An aspartate in a surface loop, with a second aspartate immediately after it, marks one edge of this site on a GNAT family acetyltransferase from Actinomycetes. The rest of the site combines an alanine-rich helix face, several strand residues and a run of arginines at the end of another helix. The binder is a nanobody (VHH). None of the designs here has been made or assayed, so structures and outcomes alike are computed.

Target: MTSRAVGTTLVRMRIRPAEDKDIPAITALHNWAIRETVALFHDDPVDEADRRQWLDDRRRRGFPVLVADDGEFCGWASYGPFRPSPGYRHTVENSVYVHPDAHGKGVGSKLMTALIDAARADDSVHAVIATIEGDNIGSLRLHEKLGFREVGRLPEVGRKFDRWLDLAYLELIVD

Starting nanobody: DVQLQASGGGSVQAGGSLRLSCVASQNIFDFFFLGWYRQVPGSQRERVALIKGLKIEYAGSVEGRFTISRDNAKNSIYLQMNNLKPEDSAVYYCRAVNSRSYWGQGTQVTVSS

Folding the sequences together gives this model.
Amino acid sequence: MTSRAVGTTLVRMRIRPAEDKDIPAITALHNWAIRETVALFHDDPVDEADRRQWLDDRRRRGFPVLVADDGEFCGWASYGPFRPSPGYRHTVENSVYVHPDAHGKGVGSKLMTALIDAARADDSVHAVIATIEGDNIGSLRLHEKLGFREVGRLPEVGRKFDRWLDLAYLELIVD
Amino acid sequence: DVQLQASGGGSVQAGGSLRLSCVASQNIFDFFFLGWYRQVPGSQRERVALIKGLKIEYAGSVEGRFTISRDNAKNSIYLQMNNLKPEDSAVYYCRAVNSRSYWGQGTQVTVSS
């Protein structure tokens, strides 16, 4: 975000529920992460209909999708099912993505703090799992500062950009 | 910064009804969760009802008797309480959650046998 119009009104960063108007920006950030990072192990971009269906499903199931907004879209975070088996129904997995133009503004910290506050208010949630690529030091540090602890690491379970990738599992118990 | 004003409590005989209201000082569409909690002296606050996006969850003790709802145009959430029992007597608090958790002041509900 190298240029942003700010009128006569002071604009602060808000963390708010995602709205349908956010779908283009969510889709673009998701596809950017597919193309440019190891945060997603997918190979193919998705369209806006895919992300609209994803958002509608999260809303219907009572999982939050949060957007950081300072007059422009800065990023999103959410939690959803960790695994499909009914025994995991009280464990969720989080995701957090910050627009590259919004780096250095504390966006990830604000999104994750709000997401954890939501998880603590959610009677159905006992545990939050973060699955983080093993060299993503920034995300590892962010989650550790929020009280997550690394509980396991799976070496070489992912493949992207012609290299093997480790996956770290971090856990926060919220109740 | 966010103010929640709860009202509508009172005294009622068992089997009766009350409707609680909570008015927010800002747009309630901006909150992730909206809910009602209750507390009996000497006990922890108990979750009664919670709106989570499009999903609504109730405590088992009130399911079928209580209904939470919202009116975005009035920045309000409501709790319709039917078939009240003496064990429903408590101070009732509304809650709104976004980057923080905000609480109303509470409104007393007293149910006589």
């Amino acid at each position: 975000m190298t240029s942003r119009a700010v009128g006569t009104t002071l604009v602060r960063m808000r963390i708010r529920p995602a709205e349908d108007k956010d779908i283009p920006a969510i889709t673009a950030l998701h596809n950017w992460a597919i193309r440019e990072t190891v945060a997603l192990f997918h190979d193919d971009p998705v369209d806006e209909a895919d992300r609209r269906q994803w958002l509608d499903d999260r809303r219907r199931r009572g999982f939050p999708v949060l957007v950081a907004d300072d007059g422009e879209f800065c990023g999103w975070a959410s939690y959803g099912p960790f695994r499909p088996s009914p025994g995991y129904r009280h464990t969720v997995e989080n995701s957090v993505y910050v627009h590259p133009d919004a780096h250095g503004k504390g966006v990830g910290s604000k999104l994750m703090t709000a997401l954890i506050d939501a998880a603590r208010a959610d009677d159905s949630v006992h545990a939050v799992i973060a699955t983080i690529e093993g060299d993503n030091i920034g995300s590892l540090r962010l989650h550790e500062k929020l009280g997550f602890r690394e509980v396991g690491r799976l070496p070489e379970v992912g493949r992207k950009f012609d290299r093997w990738l480790d996956l770290a599992y971090l856990e926060l118990i919220v109740d | 910064d966010v103010q929640l004003q709860a009202s509508g409590g009172g005294s009622v005989q068992a089997g009766g009804s009350l409707r609680l209201s909570c008015v927010a000082s800002q747009n309630i569409f901006d909150f992730f969760f909206l809910g009602w909690y209750r507390q009996v002296p000497g006990s922890q606050r108990e979750r009664v009802a919670l709106i989570k996006g499009l999903k609504i969850e109730y405590a088992g003790s009130v399911e079928g008797r209580f209904t939470i709802s919202r009116d975005n145009a009035k920045n309000s959430i409501y709790l319709q309480m039917n078939n009240l029992k003496p064990e429903d007597s408590a101070v009732y608090y509304c809650r709104a959650v976004n980057s923080r958790s905000y609480w109303g002041q509470g409104t007393q509900v007293t149910v006589s046998s």

Residues are numbered sequentially along each chain, without an antibody numbering scheme. Each mutant is built on the best design so far, the incumbent, and compared with it. Swaps always refer to the binder.

At the start, binder D30 in CDR1 forms a salt bridge with target R14. Binder F32 lies against target I15, R16, P17 and L66, and binder F33 against target A118, A121 and D122. The target's aspartates, D122 and D123, pair with binder K52 in CDR2 and R47 in the framework, respectively. Binder L54 makes a backbone-to-backbone hydrogen bond with target R59, while R95 and V97 of CDR3 rest on target A121.

The first mutant, S99E in CDR3, ranks about level with the starting design. The serine only grazes target A114 and D117, whereas the longer glutamate reaches target I15. A carboxylate has little to offer an isoleucine, which may explain why the new contact brings no gain. S99 stays.

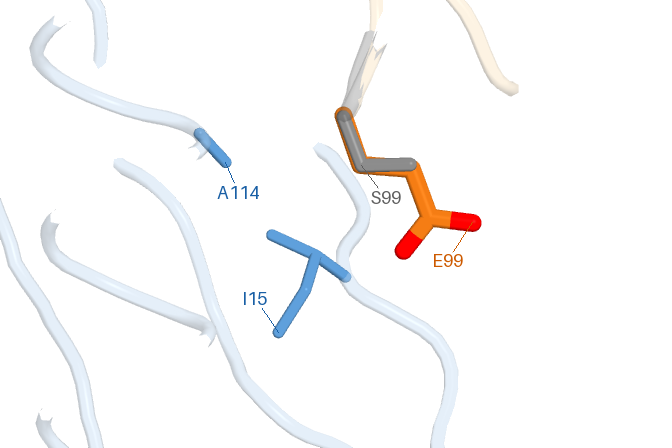
S99E beside target I15 and A114, with the old side chain in gray, the new one in orange and target residues in blue. Only one of the repeated predictions is pictured each time, with dashes for its possible hydrogen bonds; the description keeps to bonds found in a majority of the models.

K55W, in CDR2, is far less likely to bind, by the model. The lysine lies along target R61 and G62, but with tryptophan the binder has no reliable placement. A rigid double ring may not fit where a flexible chain does, though there are no new contacts to confirm this. The lysine is kept.

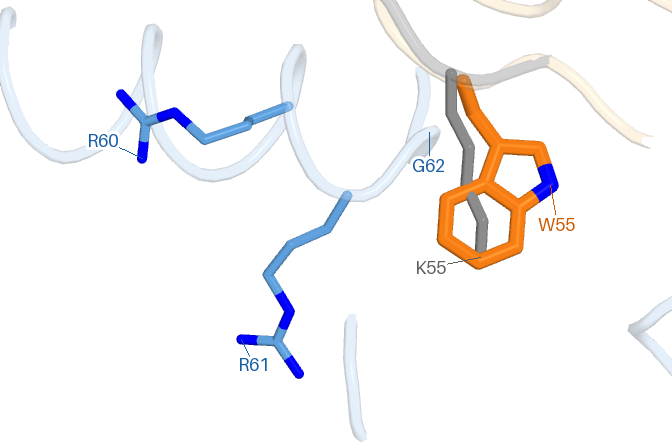
K55W laid onto the earlier pose, near target R60, R61 and G62.

The calculation strongly disfavors K52H, also in CDR2. Binder K52 touches target G62 and D122, forms a salt bridge with D122 and hydrogen-bonds to target S124. The mutant yields no dependable pose. Histidine is shorter and mostly uncharged at neutral pH, so it probably cannot reproduce these interactions, and the swap is dropped.

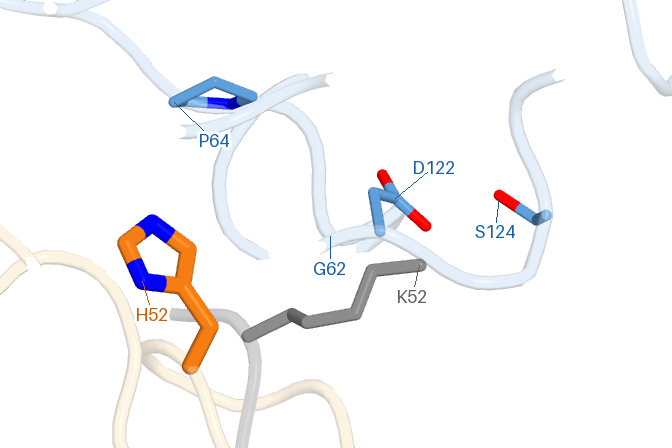
K52H superposed on the earlier pose, with target G62, P64, D122 and S124.

D30K+F31L, a double swap in CDR1, ranks much worse. In the incumbent, D30 pairs with target R14 and F31 just brushes target P17, while the mutant cannot be placed with confidence. Turning a salt bridge into two facing positive charges is the likelier cause, but loss of the phenylalanine could also disturb the loop. Neither swap is kept.

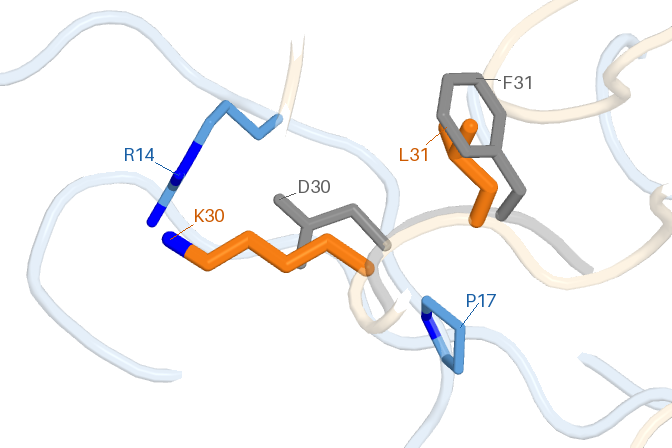
D30K+F31L with target R14 and P17.

F33W+S99G, spanning CDR1 and CDR3, is predicted to be very harmful. Binder F33 sits against target A118, A121 and D122, and S99 is peripheral. The model finds no convincing arrangement for the mutant. Tryptophan may be too large for this spot, or glycine may loosen CDR3, and the pair does not separate these possibilities. The starting design remains the incumbent.

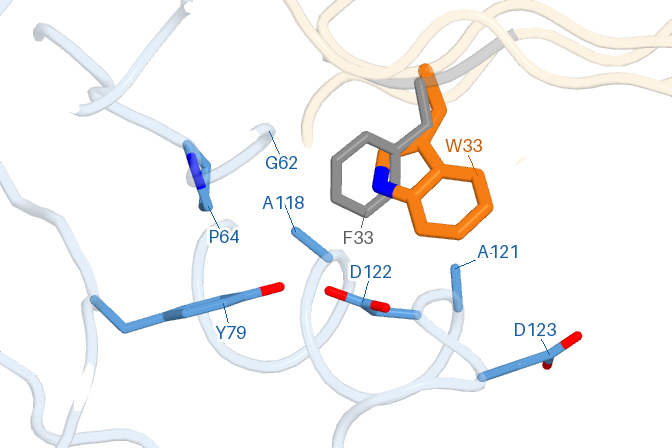
F33W among target G62, P64, Y79, A118, A121, D122 and D123.

With E57D in CDR2, the nanobody is more likely to bind, by the model. The glutamate lies near the like-charged target D122, and the shorter aspartate lies near both D122 and D123. Because the unfavorable pairing persists, the contacts do not explain the gain. This mutant becomes the incumbent.

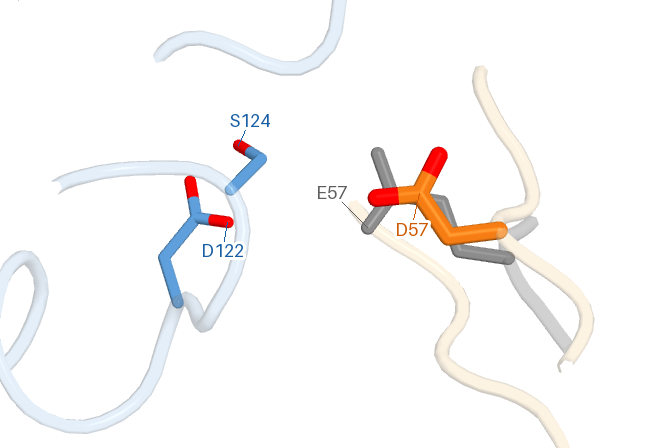
E57D near target D122 and S124.

G53Y+D57G, both in CDR2, ranks far below the new incumbent. Glycine 53 makes only slight contact with target R59, whereas tyrosine spreads over target P17, R59, F63 and P64, and binder F33 loses a contact it had with P64. Glycine at 57 moves clear of the target's aspartates and makes no lasting contact. More packing and less repulsion would ordinarily help, so the cost may lie in burying the tyrosine hydroxyl or in a more flexible CDR2. Both swaps are discarded.

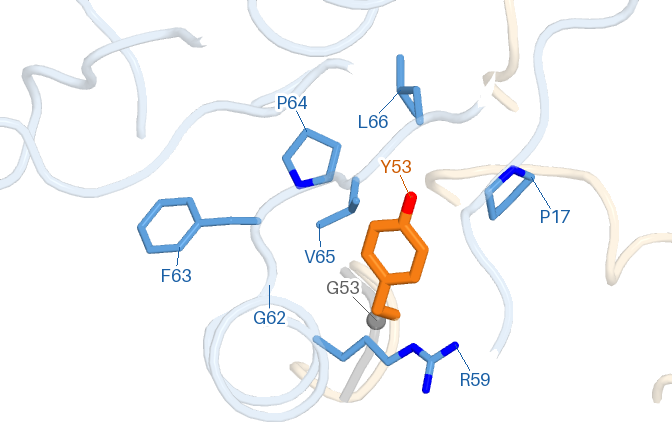
G53Y with target P17, R59, G62, F63, P64, V65 and L66.

F29L+G53F, in CDR1 and CDR2, is favored by the calculation. Position 29 only skims target P17, with either side chain. Phenylalanine at 53 covers target P17, R59, F63 and P64, as tyrosine did, and binder F33 again lets go of P64. A nonpolar ring suits these prolines and the neighboring aromatic residue, making it a plausible source of the gain, although neither swap is tested alone. The contrast with the previous mutant could reflect the missing hydroxyl, the retained D57 or the new L29. Both swaps carry forward.

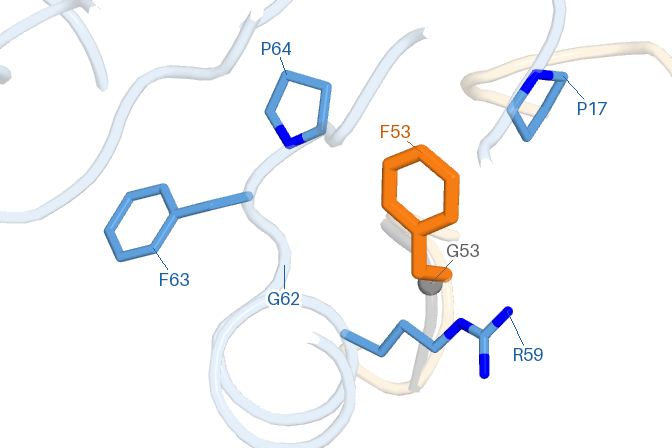
G53F with target P17, R59, G62, F63 and P64.

By the model, L50R in CDR2 makes binding much less likely. The leucine lies at the fringe of target A121 and D122, while arginine forms salt bridges with both D122 and D123. Binder F32 gains contact with target A118 and F53 with target G62, and D57 moves away from the aspartates, but binder R47 no longer packs against D123. The arginine may crowd a patch already served by R47 and K52, or the leucine may support the nanobody's own structure. L50 is retained.

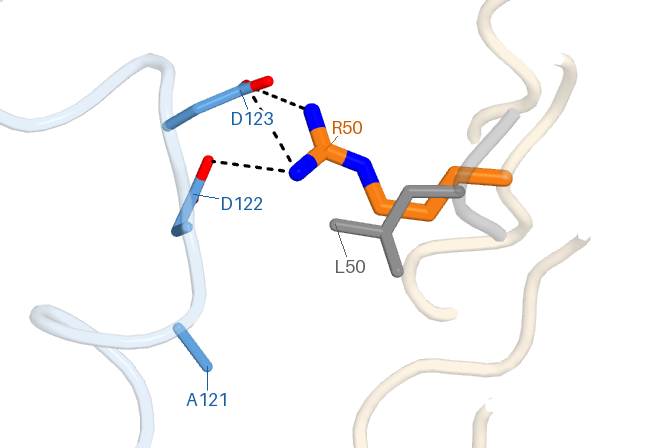
L50R with target A121, D122 and D123.

V97W in CDR3 ranks substantially worse. Valine rests on target A121, and tryptophan extends that contact to target D117. However, binder R95 loses its contact with A121, and the salt bridge between binder D30 and target R14 breaks. The bulky ring appears to unsettle the fit elsewhere, and it is not adopted.

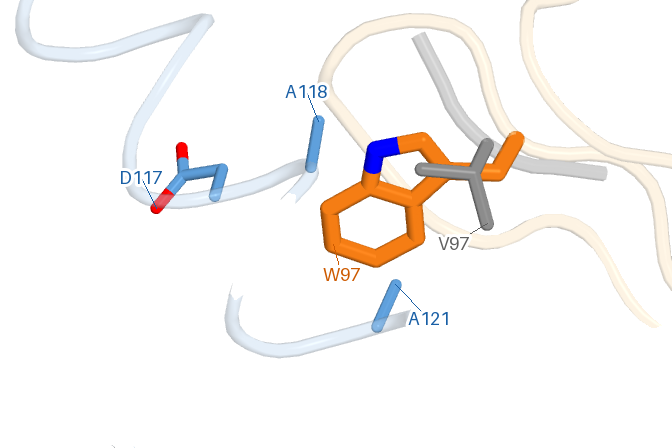
V97W with target D117, A118 and A121.

L50P, at the start of CDR2, is heavily disfavored by the calculation. Proline gives up the leucine's light touch on target A121 and D122. Binder Y37 gains a hydrogen bond to target D123, R95 gains one to the backbone of target A121, and D57 leaves the aspartates, but the salt bridge from binder R47 to D123 is lost. Proline may distort the local backbone. Both replacements at 50 weaken the modelled contact of R47 with D123, suggesting that leucine helps hold that arrangement. The incumbent stands.

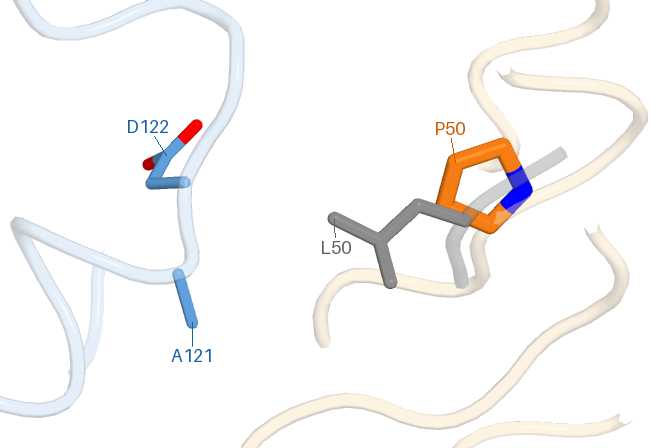
L50P with target A121 and D122.

R100G in CDR3 is predicted to be helpful. The arginine has no persistent contact with the target, the glycine only just reaches target D117, and binder F33 loses its contact with target A121. These small changes do not account for the gain, though glycine may let the loop settle more easily. The swap joins the incumbent.

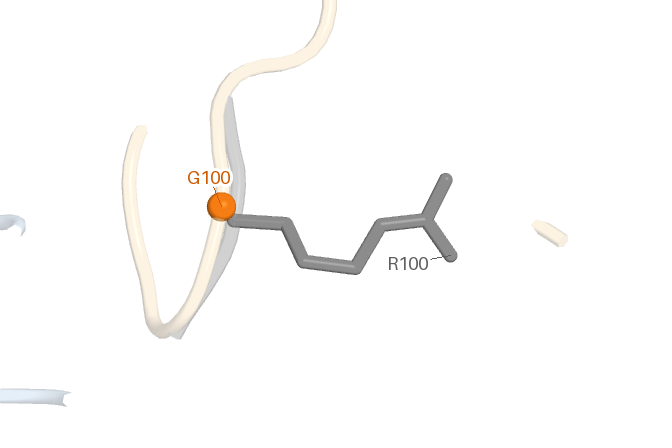
R100G, with no target residue near enough to be drawn.

K52W, in CDR2, ranks far worse. It removes the lysine that pairs with target D122 and hydrogen-bonds to target S124, and no trustworthy pose emerges. Histidine gave the same result, so this position probably needs a slender, positively charged chain that neither ring provides. K52 stays.

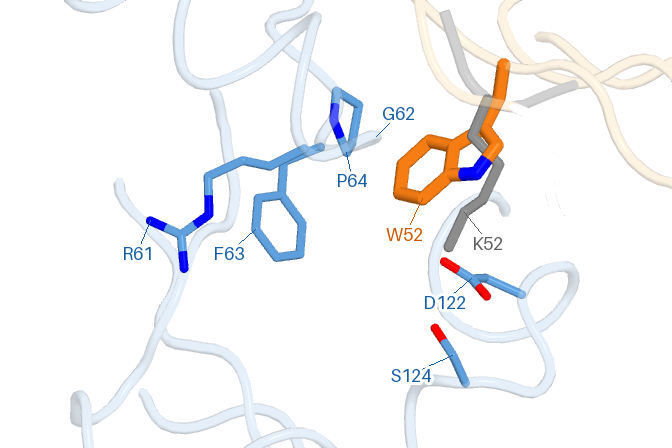
K52W laid onto the earlier pose, with target R61, G62, F63, P64, D122 and S124.

For V97K+S99M, both in CDR3, the predicted effect is severely harmful. Where valine simply packs on target A121, lysine adds a hydrogen bond to its backbone and a salt bridge with target D123. Methionine lies against target D117 and R120, replacing the serine's glancing contacts with I15, A114 and D117. The whole binder shifts, however. Its L29 meets target R16, its F32 leaves target R16 and P17 for D117 and A118, and its D30 parts from target R14. The new contacts seem a poor trade for CDR1's hold on the strand, though neither swap can be singled out. The pair is dropped.

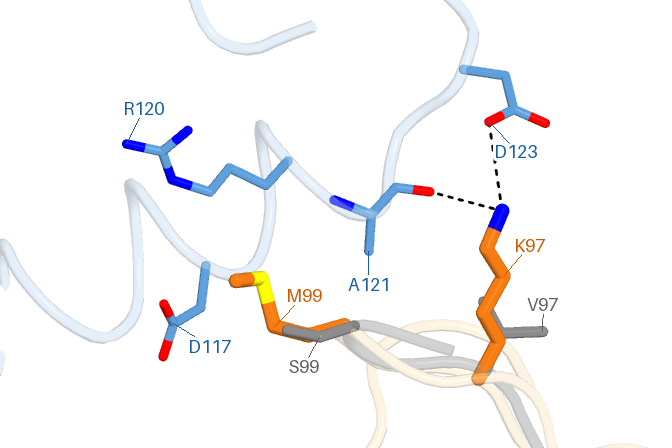
V97K+S99M with target D117, R120, A121 and D123, with the old binder laid onto the new pose.

L29D in CDR1 is predicted to be harmless but no help. Leucine and aspartate alike make only marginal contact with target P17, consistent with a peripheral position that tolerates quite different chemistry. The incumbent keeps L29.

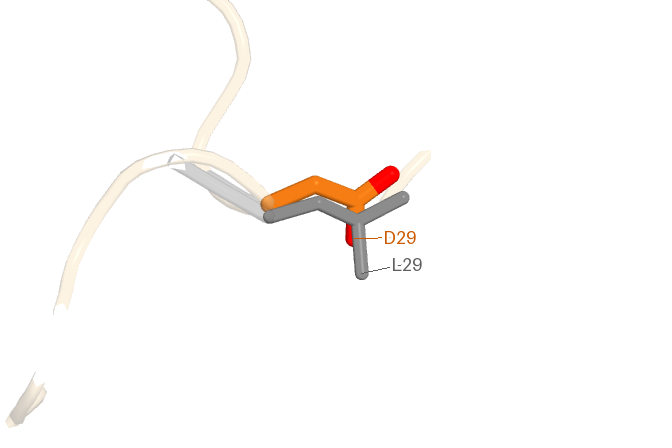
L29D, with no target residue within drawing range.

The best design overall is F29L+G53F+E57D+R100G. It ranks far better than the starting nanobody, and its interface is predicted with confidence.

Final nanobody: DVQLQASGGGSVQAGGSLRLSCVASQNILDFFFLGWYRQVPGSQRERVALIKFLKIDYAGSVEGRFTISRDNAKNSIYLQMNNLKPEDSAVYYCRAVNSGSYWGQGTQVTVSS

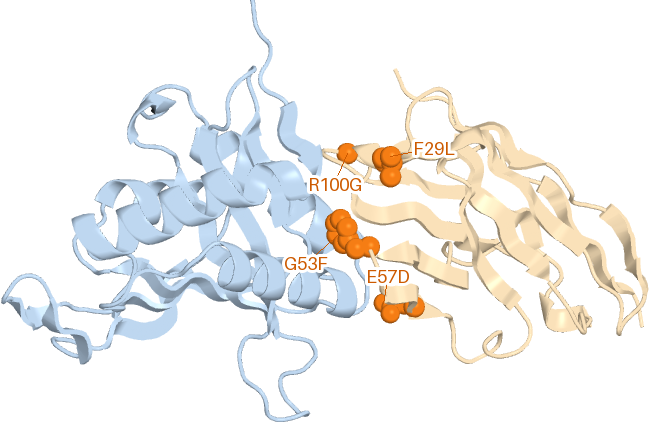
The final complex, with the target in pale blue, the binder in pale orange and the side chains that differ from the start as orange spheres.

Against this target, the predictions favor a nonpolar center with charge pairs at its edges. In the center, binder F32 covers target R16, P17, L66 and A114, binder F33 meets target A118 and D122, and binder F53 lies over target P17, R59, F63 and P64, although F53 is supported only in combination with L29. At the edges, the favored designs keep an acid at 30 facing target R14, a lysine at 52 for target D122 and S124, and an arginine at 47 for target D123. Binder L54 and K55 follow target R59 through G62, and R95 and a compact V97 rest on target A121. The calculation also prefers leucine at 50 and, for reasons the contacts leave open, aspartate over glutamate at 57 and glycine over arginine at 100. Position 29 tolerates an acid, as does 99.

The predictions argue against tryptophan at 52, 55 or 97, histidine at 52, and arginine or proline at 50. They also give no reward to the extra salt bridges tried against the target's aspartates, which come at the expense of existing contacts. Every mutant that loses the pairing of binder D30 with target R14 ranks much worse.